Substitutions in a Nanobody Against an Archaeal DUF424 Protein

An arginine on a helix of the target, a DUF424 family protein from Archaea, offers its long, positively charged side chain to the CDR3 loop of a nanobody. The rest of the site runs along that helix and onto neighbouring strands, mixing hydrophobic and charged side chains. The structures and binding effects described here may be plausible, but all are computed and none is measured.

Target sequence: MSKQKEMYIKEHNLDSGLMVAVCDTELVGKCFVDGELKLEITEGFYKGEEVTEREVIASLKLATIANLVGKRAIKCAVDNNFIADANVIFVDGVPHAQMVKF

Starting nanobody sequence: QVQLQESGGGLVQAGGSLRLSCKASGITLSSYSMTWYRQAPGKERELVALIFSSGSTQTVDSVKGRFTISRDNVQNTVYLEMNNLKPEDTAVYYCNADSSSSPEEYWGQGTQVTVSS

Computed backbone of the complex, before any changes:
Amino acid sequence: MSKQKEMYIKEHNLDSGLMVAVCDTELVGKCFVDGELKLEITEGFYKGEEVTEREVIASLKLATIANLVGKRAIKCAVDNNFIADANVIFVDGVPHAQMVKF
Amino acid sequence: QVQLQESGGGLVQAGGSLRLSCKASGITLSSYSMTWYRQAPGKERELVALIFSSGSTQTVDSVKGRFTISRDNVQNTVYLEMNNLKPEDTAVYYCNADSSSSPEEYWGQGTQVTVSS
Repeated sequence: MSKQKEMYIKEHNLDSGLMVAVCDTELVGKCFVDGELKLEITEGFYKGEEVTEREVIASLKLATIANLVGKRAIKCAVDNNFIADANVIFVDGVPHAQMVKF
Repeated sequence: QVQLQESGGGLVQAGGSLRLSCKASGITLSSYSMTWYRQAPGKERELVALIFSSGSTQTVDSVKGRFTISRDNVQNTVYLEMNNLKPEDTAVYYCNADSSSSPEEYWGQGTQVTVSS
């Protein structure tokens, strides 16, 4: 069995700066619904480089905006002070947050 | 016995170019993500550029279009090509090697870049 348990990171170069979309690998292609909240993990937005936690941290240091989904992605960002724990929302038990630097 | 050695720094006029090198021994750089950091006097060290183990790269917005990180696996060396240099780029530049499979991270001693107006 050769299943990898890593994250994906996908670069989106905006006029305002570097944006990265980070998700736990197993979440790609899934959609989560919790009442009126919907979290859709599309390949086009999230499926990029397969990366380690340390690569995510380095990319988050470079990025102006990040969109993060999943337990590993969110724990990584919270533990390294890119987002506050209070800014994490849950959709069907799946954590999601956005980082914005000024 | 891991060593990272930066070179290629120096004094350059604004608008000029430099290429920094980070030669590694004791590790195979192609298995690592590599970064360049810089630290200006009295400031915190900031990350400037990243090359993933896959070879994909990212740069901080302030140097986008001016700085390019690259890797030469045959020479076991990472480069930072710096063009259109500005006085605010003045700093000591450090390379860093980091592995996901180990808590260890490696730093070079740094190379000074000074950009005069």

Residues are numbered sequentially along each chain, without an antibody numbering scheme. In the starting model, the nanobody's Asp98 forms a salt bridge with that arginine, target Arg54. Its Leu47 and Leu50 lie against the helix around target Ala58 and Leu62, while its CDR2 also reaches the strand residues Ile9, Glu49 and Val51 of the target. Each step makes substitutions in the parent, meaning the best nanobody so far, and is judged against it.

The first step is S33K/S102T. In the parent, Ser33 of CDR1 rests against target Glu55, and Ser102 of CDR3 only grazes target Arg54. The variant is a much poorer predicted binder. It yields no reliable model of the complex, so no new contacts can be assigned. Lysine might seem a natural partner for glutamate, but it may be too long for the space that serine occupies. With both substitutions made together, neither can be singled out.

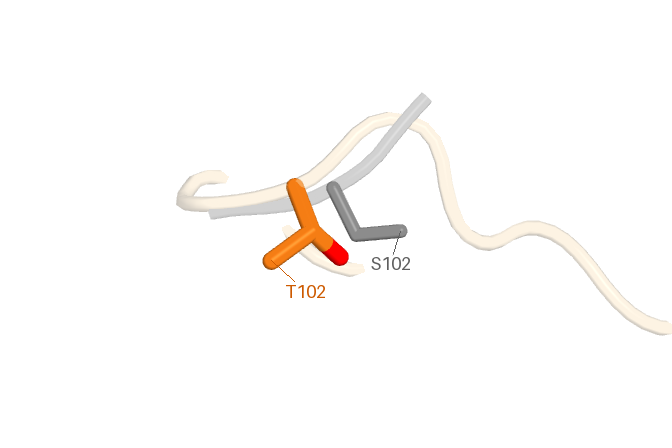
S102T overlaid on the parent's pose, with no target residue near enough to draw; in the close-ups, old side chains are gray, new ones orange and target residues blue. Dashes in these pictures mark polar contacts in a single prediction; only those that persist from model to model count as bonds in the text.

The next step, S33Y, changes only the serine that lies against target Glu55. This is predicted to weaken binding greatly, and again the nanobody finds no convincing placement. Tyrosine keeps a hydroxyl group but carries it on a large ring, which suggests that there is little spare room between CDR1 and the helix.

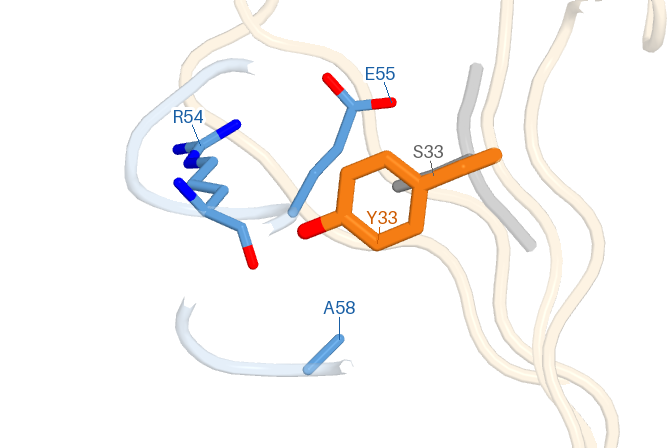
S33Y with target Arg54, Glu55 and Ala58.

In CDR2, Ser56 touches target Glu49 and forms a hydrogen bond with it. The substitution S56R gives a much better predicted binder and becomes the parent. Arginine stays in contact with Glu49, lies against target Gly48 and reaches target Glu11 to form a salt bridge. A long, positive side chain probably suits this pair of acidic residues well enough to offset the nearby positive charge of target Lys10. Elsewhere, the nanobody's Lys64 trades its hydrogen bond with target Asn13 for one with the backbone of target Leu14, and its Leu50 loses contact with target Ala58.

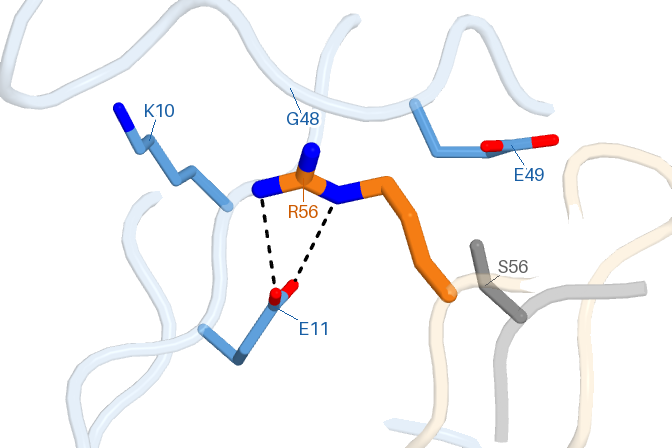
S56R with target Lys10, Glu11, Gly48 and Glu49.

E105D shortens a CDR3 glutamate that has no persistent contact with the target. The result is a poorer predicted binder. Asp105 nevertheless forms a salt bridge with target Arg54, while the nanobody's Arg56 slips away from target Gly48. These contacts do not clearly explain the decline, and they show that an added salt bridge need not improve a design.

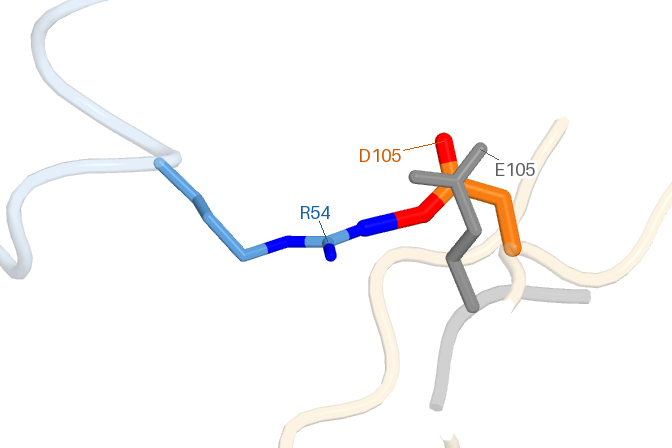
E105D with target Arg54.

D98M replaces the CDR3 aspartate that lies against target Arg54 and pairs with its charge. Predicted binding weakens greatly. The nanobody adopts a different pose, in which Met98 touches target Leu14, Met19 and Ile65. Hydrophobic neighbours suit methionine, but these belong to another arrangement of the complex. The likely inference is that the salt bridge from Asp98 helps hold the original pose.

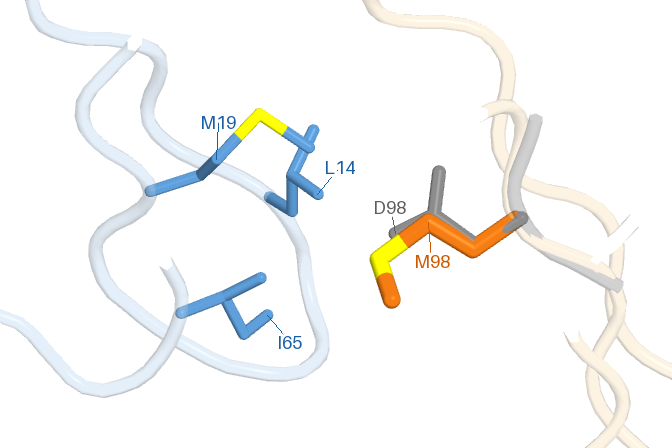
D98M with target Leu14, Met19 and Ile65, the parent overlaid on the variant's pose.

Further along CDR3, the backbone of Pro103 forms a hydrogen bond with target Arg54. P103W is predicted to weaken binding greatly, and no trustworthy pose emerges. In principle a backbone bond can survive a change of side chain, so the trouble may be the bulk of tryptophan, which could crowd the target or reshape the loop.

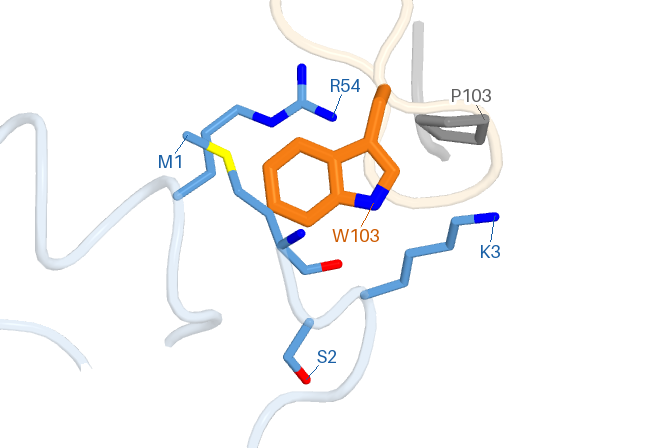
P103W overlaid on the parent's pose, with target Met1, Ser2, Lys3 and Arg54.

The neighbouring Glu104 only brushes target Arg54. With E104Y, the nanobody is a poorer predicted binder. The tyrosine makes no lasting contact with the target, so its ring adds nothing evident to the interface. Removing a negative charge near Arg54 may be the cost, although the contacts alone do not establish this.

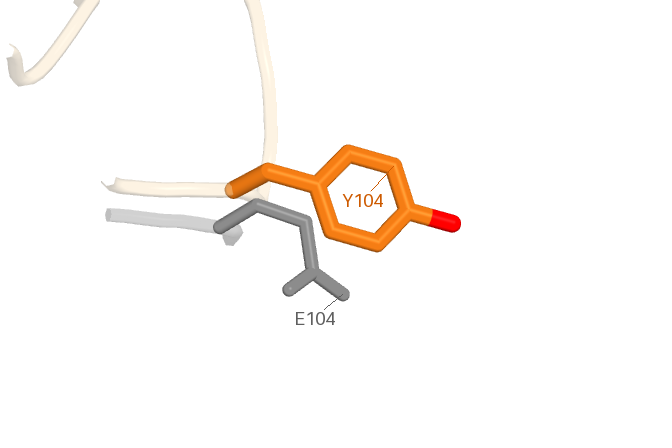
E104Y, with no target residue near enough to draw.

The step R56D/S100P alters two loops. In the parent, Arg56 pairs with target Glu11 and lies against target Gly48 and Glu49, while Ser100 rests on target Lys5. Together the substitutions are predicted to weaken binding greatly. Asp56 has no salt bridge and places a negative charge beside Glu49, and Pro100 only skims target Gln4, Thr52 and Glu55. Charge repulsion is a plausible cause, but proline also restricts the backbone of CDR3, and the effects cannot be separated.

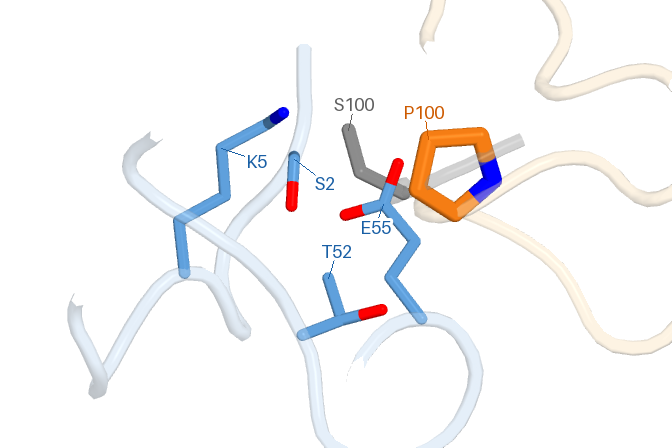
S100P with target Ser2, Lys5, Thr52 and Glu55.

Q58L changes a CDR2 glutamine that, in the current parent, touches target Glu11 and forms a hydrogen bond with target Ser59. This variant is a better predicted binder and is carried forward along with S56R. Leucine gives up the hydrogen bond but still touches Glu11 and Ser59, and it also nestles against target Leu18, Val20 and Leu62. Covering this hydrophobic patch between strands and helix appears to be worth more than the polar bond, even though the nanobody's Leu50 loses its contact with Ser59.

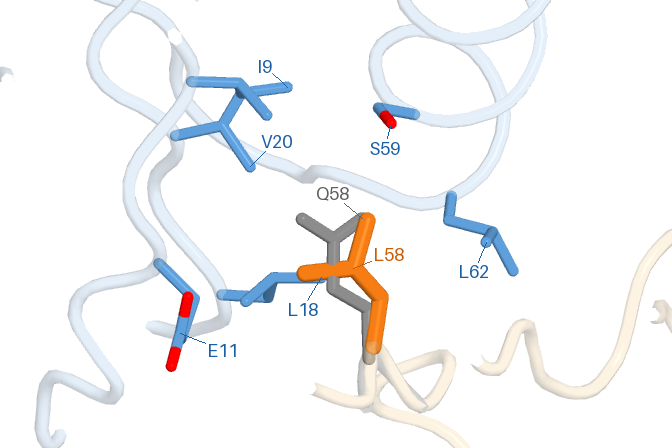
Q58L with target Ile9, Glu11, Leu18, Val20, Ser59 and Leu62.

Also in CDR2, Phe52 lies across target Ile9, Glu49, Val51 and Glu55. F52L makes the nanobody a much poorer predicted binder, with no dependable model of the complex. Leucine is hydrophobic too, but it is smaller and branched. The broad, flat ring is probably needed to span the surface from the strands to the helix.

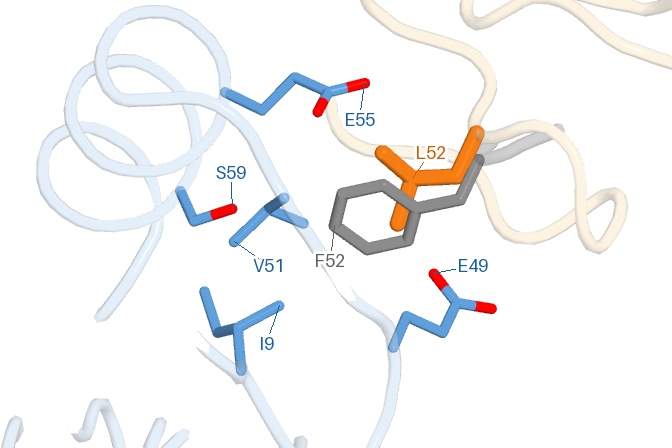
F52L with target Ile9, Glu49, Val51, Glu55 and Ser59.

D98P acts on the aspartate beside target Arg54, which in this parent forms salt bridges with target Lys3 as well as with the arginine. The substitution is predicted to weaken binding greatly, and the placement of the nanobody becomes uncertain. Proline may distort the loop, but flexible methionine also fared badly here. What both lack is the negative charge, making its loss the simplest common explanation.

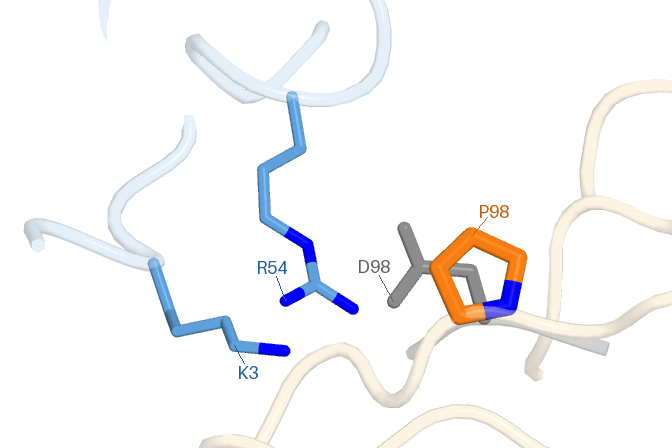
D98P overlaid on the parent's pose, with target Lys3 and Arg54.

R56S restores the starting serine in place of the arginine that pairs with target Glu11 and touches target Gly48 and Glu49. The reverted nanobody is a much poorer predicted binder. Ser56 recovers its hydrogen bond with Glu49, and the nanobody's Lys64 again bonds to target Asn13, but the salt bridge is gone. Arginine's reach and charge therefore seem to matter just as they did before Q58L was added.

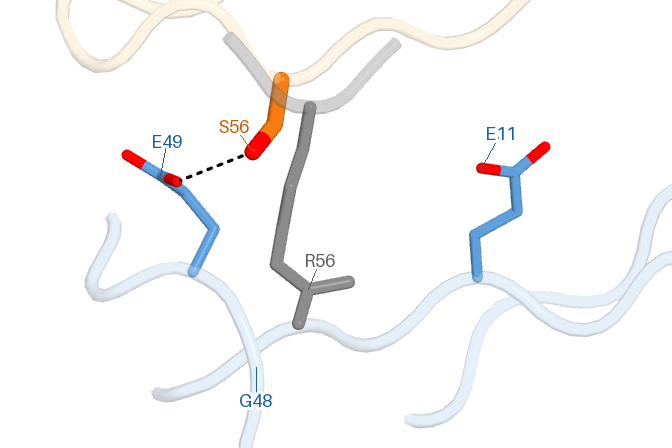
R56S with target Glu11, Gly48 and Glu49.

S33R replaces the CDR1 serine, which now both touches target Glu55 and forms a hydrogen bond with it. Binding is predicted to weaken greatly, and no credible pose is found. Arginine could complement the glutamate's charge, but only if it fits. Taken with tyrosine, and less directly with the earlier lysine, this result suggests that size limits the choice at position 33.

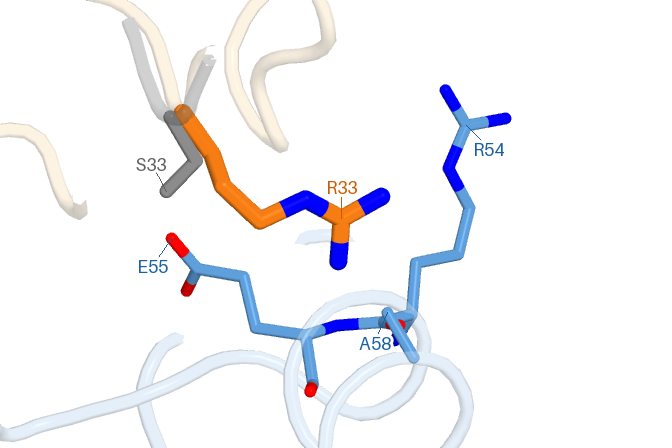
S33R overlaid on the parent's pose, with target Arg54, Glu55 and Ala58.

L58G removes the side chain that sits among target Glu11, Leu18, Val20, Ser59 and Leu62. This gives a much poorer predicted binder, for which the complex cannot be modelled with confidence. Glycine would leave the hydrophobic patch uncovered and make the nanobody's backbone more flexible, and either effect could contribute.

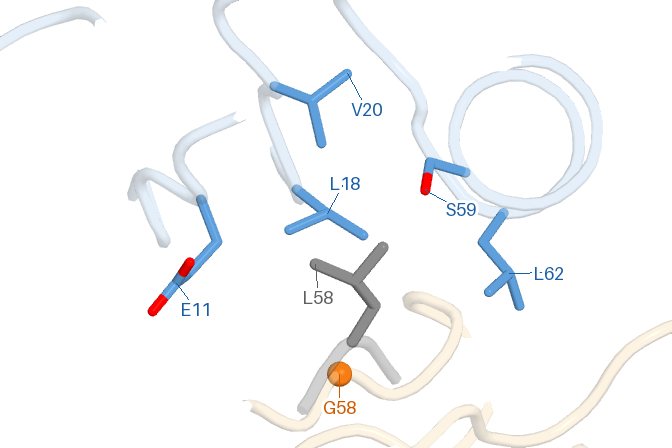
L58G overlaid on the parent's pose, with target Glu11, Leu18, Val20, Ser59 and Leu62.

L58F puts an aromatic ring in place of the same leucine, against the patch formed by target Leu18, Val20 and Leu62. It is predicted to weaken binding greatly and likewise leaves the pose unresolved. Phenylalanine is probably too large or too rigid for this space. The series of glycine, glutamine, leucine and phenylalanine points to a need for both hydrophobic character and moderate size.

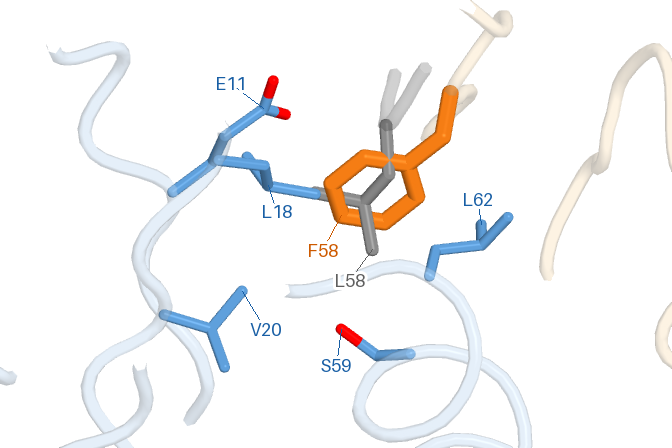
L58F with target Glu11, Leu18, Val20, Ser59 and Leu62.

S100T/P103D changes two CDR3 residues that make only glancing contacts in the current parent, Ser100 with target Lys3 and Thr52, and Pro103 with target Lys3 and Arg54. The pair is predicted to strengthen binding, and both substitutions are kept. Thr100 rests against target Lys5. Asp103 touches target Met1 and engages Arg54 through both a backbone hydrogen bond and a salt bridge. A compact acid plausibly suits this basic region better than tryptophan did, but neither substitution is tested alone, so the credit belongs to the pair.

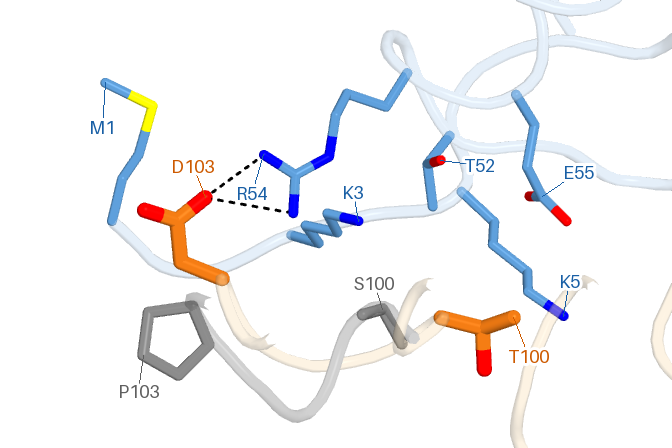
S100T/P103D with target Met1, Lys3, Lys5, Thr52, Arg54 and Glu55.

The best design overall carries S56R/Q58L/S100T/P103D. It is a much better predicted binder than the starting nanobody, and its interface is modelled with confidence.

Final nanobody sequence: QVQLQESGGGLVQAGGSLRLSCKASGITLSSYSMTWYRQAPGKERELVALIFSSGRTLTVDSVKGRFTISRDNVQNTVYLEMNNLKPEDTAVYYCNADSTSSDEEYWGQGTQVTVSS

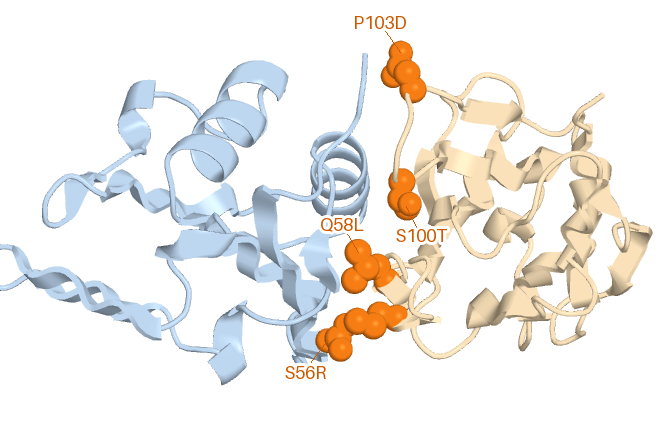
The final complex, with the target pale blue, the nanobody pale orange and the side chains that differ from the start shown as orange spheres.

Against this target, the predictions favor charged side chains on either side of a closely fitted hydrophobic centre. In the nanobody, position 98 calls for an aspartate facing target Arg54 and Lys3, supported by Thr100 and Asp103 as a pair. Position 56 calls for a long, positive side chain that reaches target Glu11. Between them, the models favor an aromatic ring at position 52 over target Ile9 and Val51, a leucine at position 58 against target Leu18, Val20 and Leu62, and a small serine at position 33 beside target Glu55. The nanobody's Leu47, Leu50, Ser54, Asp61 and Lys64 also make contacts in the final model, but their importance is untested.

The predictions argue against bulk at nanobody positions 33 and 103, a smaller side chain at 52, glycine or phenylalanine at 58, and loss of the native acid at 98 or the introduced arginine at 56. They also favor leaving the glutamates at 104 and 105 in place, since even a new salt bridge from position 105 comes with weaker predicted binding.